The only aromatic side chain in this site is a phenylalanine. It sits on a target helix whose neighbouring turns offer valine, leucine and methionine, while acidic residues lie on the same helix, on an adjacent strand and in a nearby loop. A binder therefore meets a greasy surface edged with negative charge. The target is an STAS domain-containing protein from Bacillota, and the binder is a nanobody of 115 residues. The structures are computed models, and every outcome below reflects a predicted interface score, not a measured affinity.

Target sequence: MMKINVCNLDRFFQVVNSCEHPVKLVVSETSAEDLRGNVFVQNLLKDMQDGFTELNIETENSVDAMSLLRFMMEDGKNPEGCKDASLVTAA

Starting nanobody: QVQLVESGGGLVQAGGSLRLSCAASGFTSSFYRRAWYRQAPGKEREWVAAIINAIPKPKYADSVKGRFTISRDNAKNTVYLQMNSLKPEDTAVYYCYVKAYGEYWGQGTQVTVSA

Co-folded model of the target and the binder:
């Protein structure tokens, strides 16, 4: 399990969607959701963005883990993607 | 069957506090957003506060930041809205809301803040 602080969620999900194995968001002690291609989960996370977003991620594939670590290093250098999402909610 | 039951509304003087509760039952999704909305007479329903079960940090509308706190008790499947420093402008029907793959609304609870 890796704890990551994500600034650019759009770029993060691009990397996640390109992974060949599950990239799971830990939701509770007993549940996790594969983020790959999961538009519902990805959109809810983006709607809640208020600066950096802390996520607990599980991956068992070393190539995917390296892609995520590379993203984290690059994301930390370019904080321009670190926005406060305006939660525009339709009633 | 998903059911959302709000409680805790009432009449309170300006500067006072109320705590709203929203108990959920029949809910089986592992990922979801819980939220509070409110609607004053003659106005559009507006978002107040939200929390997602995978993220520790809640989000608030600017009009309530610092005064309202959303929290959850997972054992009771209940979400709370602690409302402090209430103003007459906070008078509204407060609705609890769940976004999963479907949308679910409570029946609403009236909050009235007198001057």
């Amino acid at each position: 399990m890796m704890k990551i602080n994500v600034c650019n969620l759009d770029r993060f999900f691009q990397v996640v969607n390109s992974c060949e194995h599950p990239v799971k968001l830990v939701v509770s002690e007993t549940s996790a959701e594969d983020l790959r291609g999961n538009v519902f989960v990805q959109n809810l996370l983006k709607d809640m963005q208020d600066g950096f977003t802390e996520l607990n991620i599980e991956t068992e594939n070393s190539v995917d883990a390296m892609s995520l670590l590379r993203f984290m290093m690059e994301d930390g250098k370019n904080p321009e993607g670190c926005k406060d999402a305006s939660l525009v909610t339709a009633a | 069957q998903v059911q959302l039951v709000e409680s805790g509304g009432g009449l309170v003087q300006a500067g006072g506090s109320l705590r709203l509760s929203c108990a959920a039952s029949g809910f089986t999704s592992s990922f979801y957003r819980r939220a509070w909305y409110r609607q004053a007479p003659g106005k559009e329903r507006e978002w107040v506060a939200a929390i997602i079960n995978a993220i520790p940090k809640p989000k608030y509308a600017d009009s309530v930041k610092g005064r309202f706190t959303i929290s959850r008790d997972n054992a009771k499947n209940t979400v709370y809205l602690q409302m402090n420093s209430l103003k007459p402008e906070d008078t509204a029907v407060y609705y609890c809301y769940v976004k999963a793959y479907g949308e679910y609304w409570g029946q609403g609870t009236q909050v009235t803040v007198s001057a």

Numbering is sequential along each chain and does not follow an antibody scheme. The phenylalanine is target Phe40. In the starting model it was met by binder Phe31 in CDR1 and by Lys99 and Tyr101 in CDR3. Further along the helix, target Leu44, Leu45 and Met48 lay against Arg33 of CDR1 and Ala50, Ile52, Ile55 and Lys59 of CDR2. Three binder side chains answered the target's acids: Ser30 hydrogen-bonded to Glu33, Arg33 formed a salt bridge with Asp47, and Lys57 formed one with Asp50. Binder Ala54 rested on target Leu25 and Val27. This design was the first reference.

## Round 1: Ala54→Tyr/Ala100→Gly

After Ala54→Tyr/Ala100→Gly, the binder was predicted to hold on to the target far more loosely than the reference did. Ala54, in CDR2, had packed against target Leu25 and Val27, whereas Ala100, in CDR3, had made only slight contact with Phe40. With both substitutions in place, the model could not settle on a binding arrangement. Tyrosine is much larger than alanine and may not have fitted beside the strand, but the pair was tested together and neither change can be blamed alone. The starting design remained the reference.

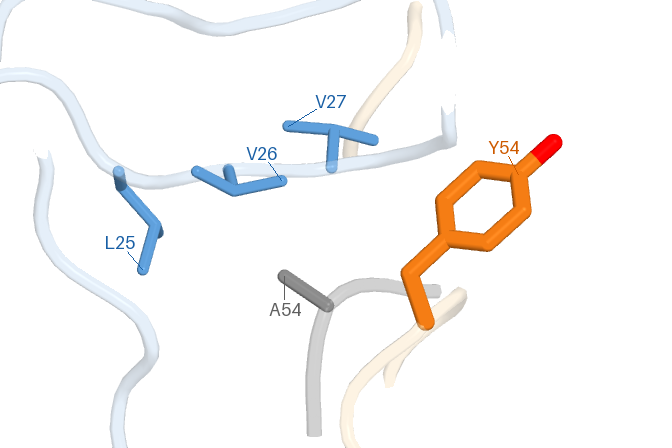
Ala54→Tyr in close-up, with the old side chain in gray, the new one in orange and target residues Leu25, Val26 and Val27 in blue. Throughout, dashed lines are the polar contacts of just the one model drawn; the text follows the consensus of the predictions, so the two can differ.

## Round 2: Phe31→Val

Binding was evaluated for Phe31→Val, which was predicted to help greatly. In CDR1, Phe31 had packed on target Leu25, Glu33, Phe40, Val41, Leu44 and Leu45. The smaller Val31 kept only Glu33 and Val41. Elsewhere, Tyr37 gained a hydrogen bond to the backbone of target Leu87, while Lys57 and Lys59 lost theirs to the backbones of Asp50 and Asp47. On balance the contacts became fewer, so they do not explain the size of the gain. Because this was a single substitution, the predicted benefit does belong to it. The Val31 design became the reference.

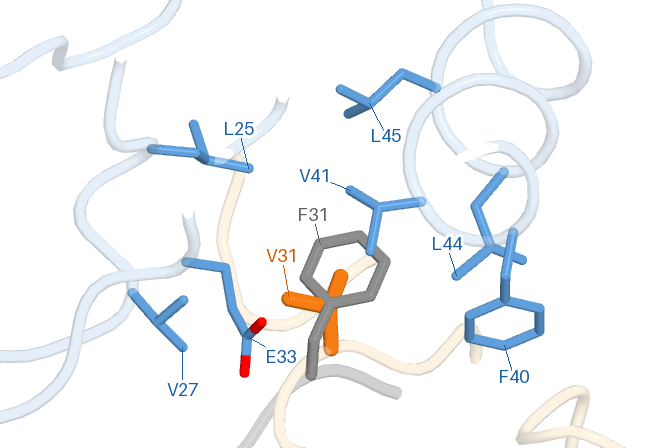
Phe31→Val in close-up, with target residues Leu25, Val27, Glu33, Phe40, Val41, Leu44 and Leu45.

## Round 3: Ala50→Thr/Ile55→Trp

By the model's reckoning, the Ala50→Thr/Ile55→Trp variant was a far weaker binder than the reference. Both positions are in CDR2 and face the target's helix: Ala50 had packed on Met48, and Ile55 on Leu45. The model gave no dependable placement for either replacement. Both new side chains are larger, tryptophan considerably so, and crowding is a plausible reason, though the round cannot say at which position. The reference was unchanged.

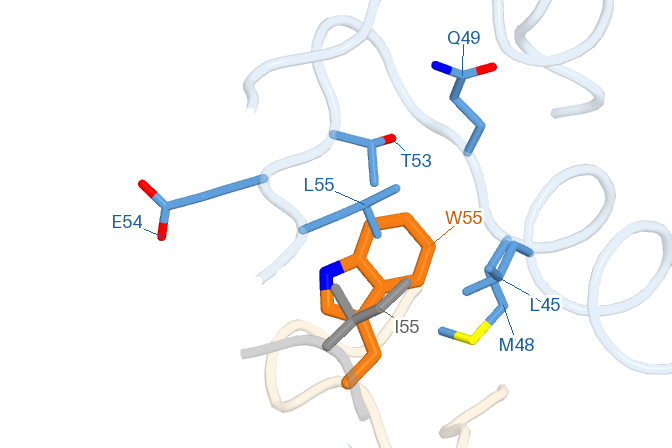
Ile55→Trp in close-up, with target residues Leu45, Met48, Gln49, Thr53, Glu54 and Leu55.

## Round 4: Ser30→Ile/Arg34→Met

Checked in silico, Ser30→Ile/Arg34→Met looked like a plain binder upgrade. Ser30, in CDR1, had hydrogen-bonded to target Glu33 and packed against it. Ile30 gave up that hydrogen bond but packed on both Ala32 and Glu33. Position 34, also in CDR1, had no steady contact with the target before or after. Around them, the backbone of Val31 and the side chain of Tyr101 each gained a hydrogen bond to Glu33. In exchange, Val31 no longer packed on Glu33, Tyr37 lost its bond to the Leu87 backbone, and Ala54 lost Val27. The extra nonpolar surface of isoleucine beside Ala32 may have helped, but the two substitutions were not separated. Both were carried into the new reference.

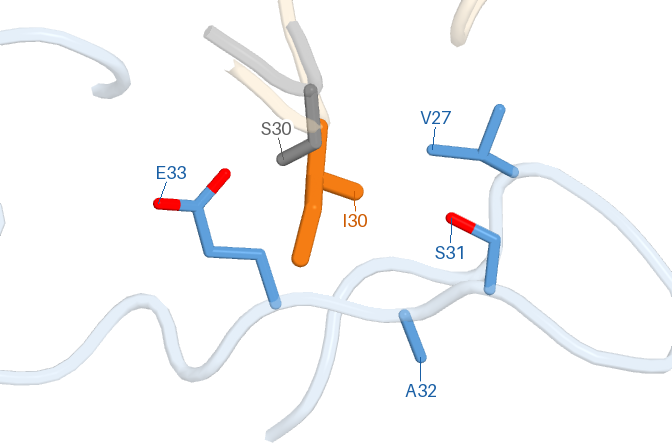
Ser30→Ile in close-up, with target residues Val27, Ser31, Ala32 and Glu33.

## Round 5: Arg33→Lys

After Arg33→Lys, the binder was predicted to hold on to the target about as tightly as the reference did. In CDR1 of the reference, Arg33 packed on target Leu44 and Met48, and Lys33 packed on the same two residues. Both side chains are long and positively charged, which probably explains why the exchange mattered so little. The reference kept its arginine.

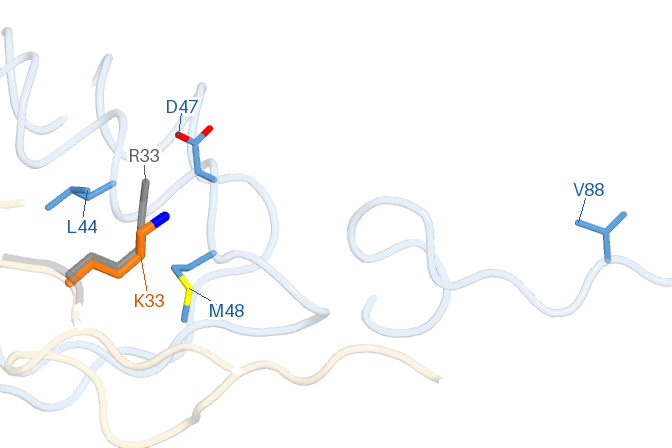
Arg33→Lys in close-up, with target residues Leu44, Asp47, Met48 and Val88.

## Round 6: Ala50→Asn/Glu103→Leu

Binding was evaluated for Ala50→Asn/Glu103→Leu, which was predicted to hurt it severely. Asn50, in CDR2, still packed on target Met48, as Ala50 had. In CDR3, Glu103 had packed on target Ala91, and Leu103 made no steady contact. Asn53 gained packing on Val27 and Pro56 on Glu54, while Lys99 lost its packing on Phe40. A polar asparagine is a poorer partner for methionine than a small nonpolar alanine, which may have contributed, but the pair leaves the cause open. The reference stood.

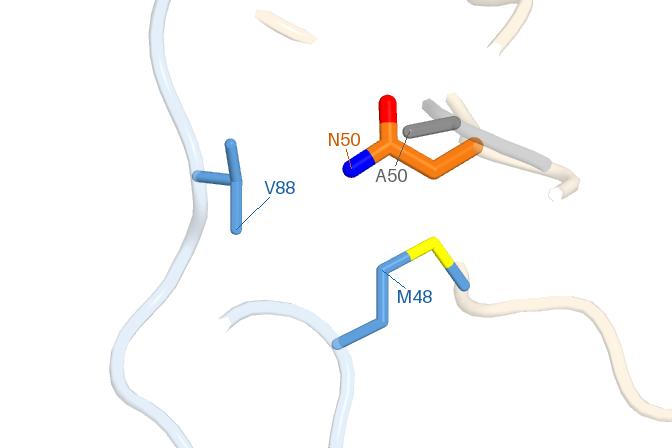
Ala50→Asn in close-up, with target residues Met48 and Val88.

## Round 7: Arg33→Pro/Lys57→Arg

By the model's reckoning, the Arg33→Pro/Lys57→Arg variant was a far weaker binder than the reference. Arg33 had packed on target Leu44 and Met48. Lys57, in CDR2, had packed on Asp50 and hydrogen-bonded to its backbone. Neither new side chain could be placed with confidence. Arginine preserves the positive charge at position 57, whereas proline removes both charge and length at position 33, so proline is the likelier culprit, although this was not isolated. The reference was retained.

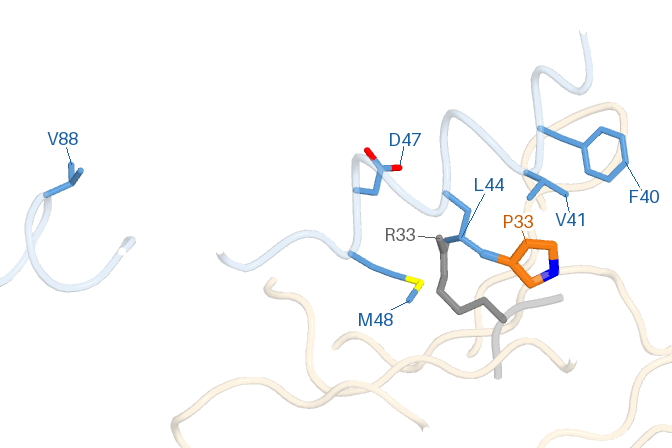
Arg33→Pro in close-up, with target residues Phe40, Val41, Leu44, Asp47, Met48 and Val88.

## Round 8: Ile52→Met/Asn53→Lys

Checked in silico, Ile52→Met/Asn53→Lys looked like a plain binder downgrade. Both residues are in CDR2. Met52 kept all the contacts of Ile52, with target Leu44, Leu45 and Met48. Asn53 had only brushed Val27, whereas Lys53 packed on Val26, Val27 and Ser28 and formed a salt bridge with Glu29. In CDR1, Tyr32 gained packing on Val27 and Glu33 and a hydrogen bond to Glu33, but Ile30 lost its packing on Ala32 and Glu33, and the Val31 backbone lost its bond to Glu33. The new charge pair apparently did not repay the disturbance in CDR1. The reference did not change.

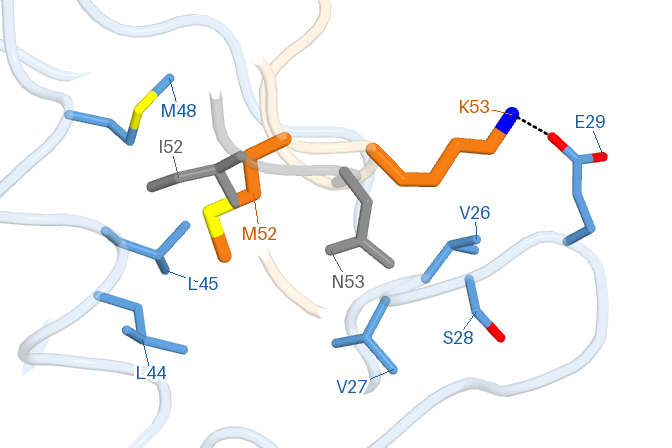
Ile52→Met/Asn53→Lys in close-up, with target residues Val26, Val27, Ser28, Glu29, Leu44, Leu45 and Met48.

## Round 9: Val31→Tyr/Asn53→Met

After Val31→Tyr/Asn53→Met, the binder was predicted to hold on to the target far more loosely than the reference did. Val31 had packed on target Val41 while its backbone hydrogen-bonded to Glu33, and Asn53 had made only a glancing contact with Val27. The model found no reliable pose for the double variant. Tyrosine restores a large aromatic ring at position 31, where exchanging one for valine had been favorable, so size may again have counted against it. The effect of Met53 remains unknown, and the reference stayed in place.

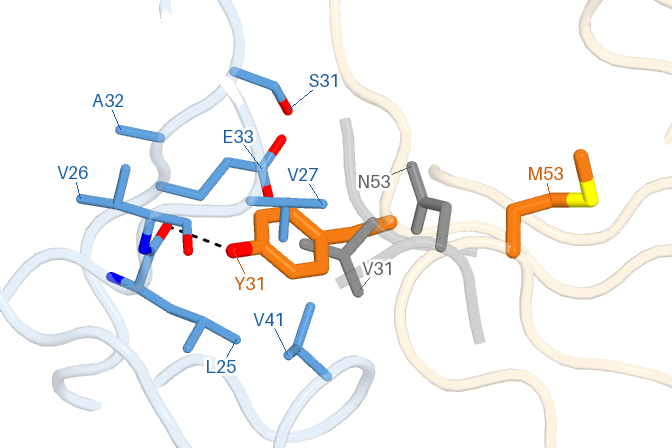
Val31→Tyr/Asn53→Met in close-up, with target residues Leu25, Val26, Val27, Ser31, Ala32, Glu33 and Val41.

## Round 10: Ile55→Leu

Binding was evaluated for Ile55→Leu, which was predicted neither to help nor to hurt appreciably. Ile55 had packed on target Leu45. Leu55 did the same and added Thr53. Pro56 gained packing on Glu54, and Ile30 lost Ala32. Isoleucine and leucine are alike in size and greasiness, which fits the near-equal result. Isoleucine stayed in the reference.

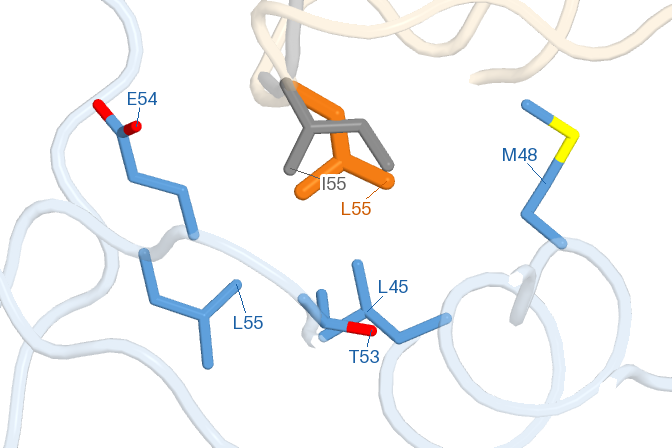
Ile55→Leu in close-up, with target residues Leu45, Met48, Thr53, Glu54 and Leu55.

## Round 11: Val31→Leu/Ala54→Ile

By the model's reckoning, the Val31→Leu/Ala54→Ile variant was a far weaker binder than the reference. Val31 had offered its backbone to Glu33 and its side chain to Val41, while Ala54 had packed on target Leu25. The predicted complex lost its definite arrangement. Both replacements are nonpolar but bulkier, so lack of room is a reasonable inference at either site, or at both. The reference was kept.

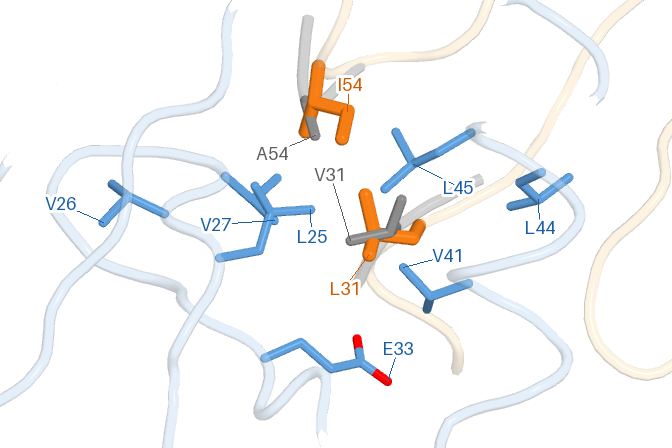
Val31→Leu/Ala54→Ile in close-up, with target residues Leu25, Val26, Val27, Glu33, Val41, Leu44 and Leu45.

## Round 12: Ile30→Gln/Glu103→Asp

Checked in silico, Ile30→Gln/Glu103→Asp looked like a severe binder downgrade. Ile30 had packed on target Ala32 and Glu33, and Glu103 on Ala91. No trustworthy pose emerged for the variant. Aspartate keeps the charge of glutamate, while glutamine replaces a greasy side chain with a polar one beside Ala32. That makes position 30 the more likely source of the loss, without proving it. The reference was unaltered.

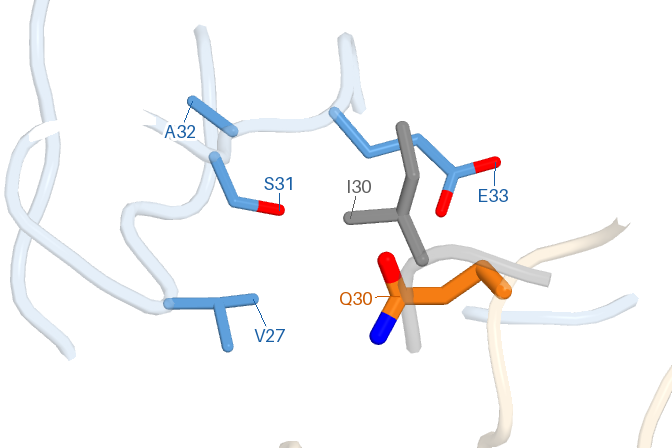
Ile30→Gln in close-up, laid onto the earlier design's pose, with target residues Val27, Ser31, Ala32 and Glu33.

## Round 13: Ile55→Val/Lys57→Pro

After Ile55→Val/Lys57→Pro, the binder was predicted to hold on to the target far more loosely than the reference did. Val55 only grazed target Leu45, Thr53 and Leu55, where Ile55 had packed on Leu45. Pro57 lost the packing on Asp50 and the hydrogen bond to its backbone, leaving a faint touch on Met48. Lys59 gained a salt bridge with Asp50, evidently too little to compensate. Proline has no charge to offer an aspartate, a likely part of the loss, although the shorter Val55 was tested alongside it. The reference was not replaced.

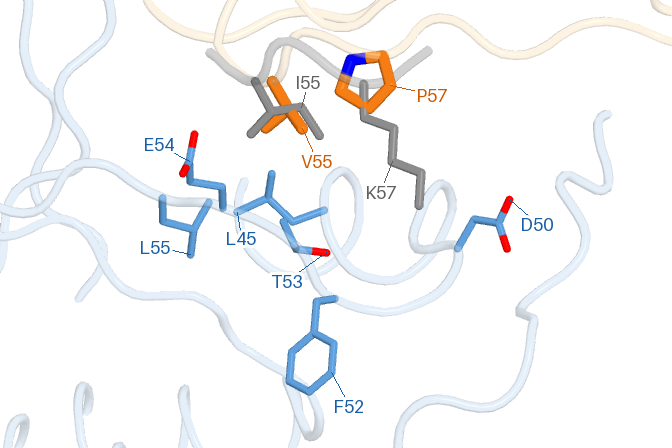
Ile55→Val/Lys57→Pro in close-up, with target residues Leu45, Asp50, Phe52, Thr53, Glu54 and Leu55.

## Round 14: Ile51→Thr/Tyr101→Ile

Binding was evaluated for Ile51→Thr/Tyr101→Ile, which was predicted to give a plain improvement. Position 51, in CDR2, had only marginal contact with target Met48 before and after. In CDR3, Tyr101 had hydrogen-bonded to Glu33 and packed on Phe40; Ile101 kept only the packing. Arg33 gained Leu87, Pro56 gained Glu54 and Lys59 gained Asp50, while Ile55 lost Leu45. A nonpolar side chain suits Phe40, but the contacts do not show which substitution produced the gain. Both entered the reference.

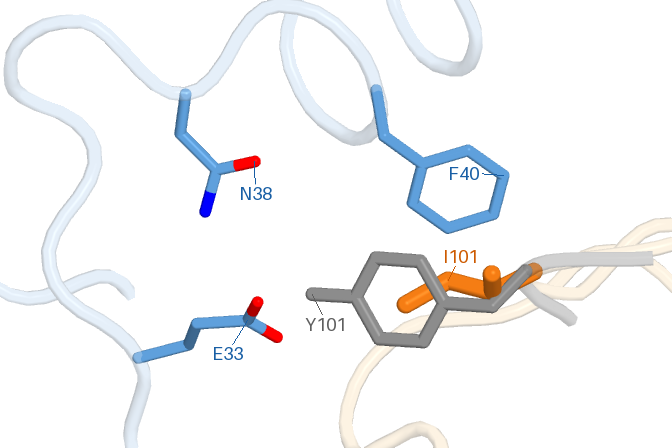
Tyr101→Ile in close-up, with target residues Glu33, Asn38 and Phe40.

## Round 15: Lys99→Arg/Glu103→Leu

By the model's reckoning, the Lys99→Arg/Glu103→Leu variant was about as good a binder as the reference. In CDR3, Arg99 packed on target Phe40 and Leu44 exactly as Lys99 had. Glu103 no longer had a steady contact in this reference, and Leu103 merely skimmed Ala90 and Ala91. The like-for-like charge at position 99 probably accounts for the small effect there. Leu103 had also been present in the failed pairing with Asn50, so this result shifts suspicion towards Asn50, though the two backgrounds differed. The reference was left as it was.

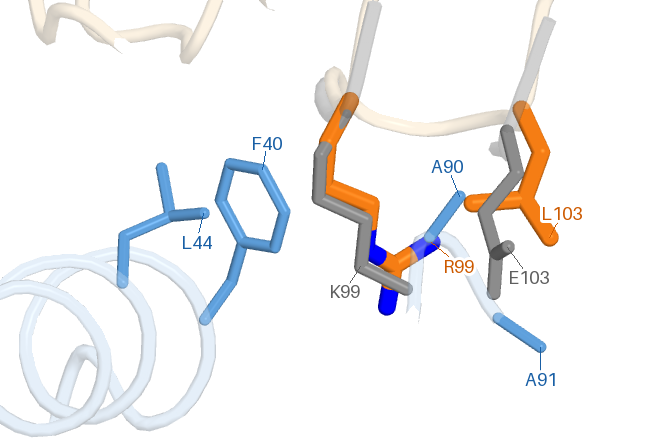
Lys99→Arg/Glu103→Leu in close-up, with target residues Phe40, Leu44, Ala90 and Ala91.

## Round 16: Val31→Glu

Checked in silico, Val31→Glu looked like a severe binder downgrade. Val31 had packed on target Glu33 and Val41, with its backbone hydrogen-bonded to Glu33. The glutamate variant had no confidently predicted position. Placing a negative charge beside the target's own Glu33 probably caused repulsion, and as a single substitution it bears the predicted loss alone. The reference was again retained.

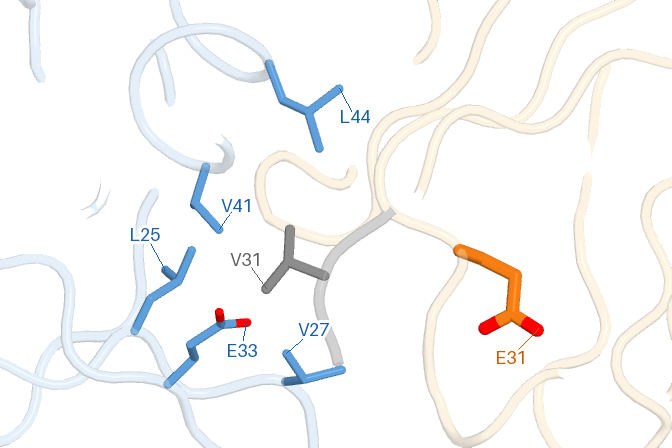
Val31→Glu in close-up, laid onto the earlier design's pose, with target residues Leu25, Val27, Glu33, Val41 and Leu44.

## The resulting design

The best design overall was the reference set in round 14. It combined Ser30→Ile/Phe31→Val/Arg34→Met/Ile51→Thr/Tyr101→Ile and was predicted to bind far more strongly than the starting nanobody.

Best design: QVQLVESGGGLVQAGGSLRLSCAASGFTSIVYRMAWYRQAPGKEREWVAATINAIPKPKYADSVKGRFTISRDNAKNTVYLQMNSLKPEDTAVYYCYVKAIGEYWGQGTQVTVSA

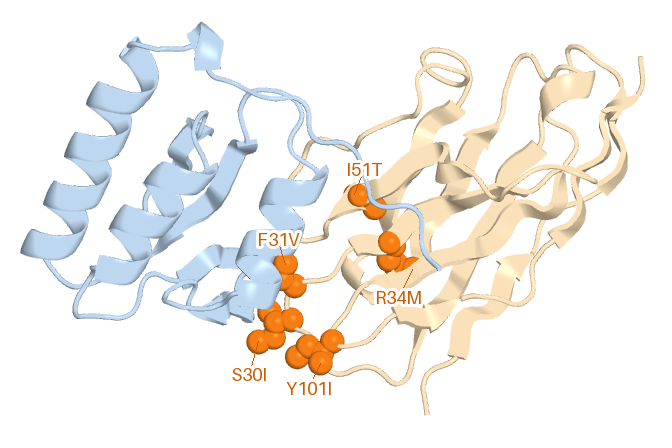
The whole final complex, with the target in pale blue, the binder in pale orange and the side chains that differ from the start as orange spheres.

## What this target wants from a binder

The predictions favor a compact, nonpolar CDR1 tip against target Glu33 and Val41. At binder position 31, valine was preferred to phenylalanine, and glutamate was strongly disfavored; tyrosine and leucine also fell in losing pairs. Isoleucine at position 30 belonged to a favorable pair and glutamine to an unfavorable one, which suggests a greasy side chain there.

Against the target helix, position 33 seems to want a long, positively charged residue, since arginine and lysine were interchangeable. The same held for position 99, beside Phe40 and Leu44, although its exchange was tested with a second change. Position 101 can meet Phe40 with isoleucine. Position 55 accepts isoleucine or leucine, while tryptophan and valine appeared only in losing pairs.

Small alanines look safest at position 50, near Met48, and at position 54, near Leu25, because every larger replacement tried there was part of a losing pair. Lysine at position 57 is worth keeping for Asp50. Bulk beside the strand, negative charge near Glu33 and proline in place of a basic residue are the features to avoid, with the caution that most of this evidence comes from paired substitutions and all of it from prediction.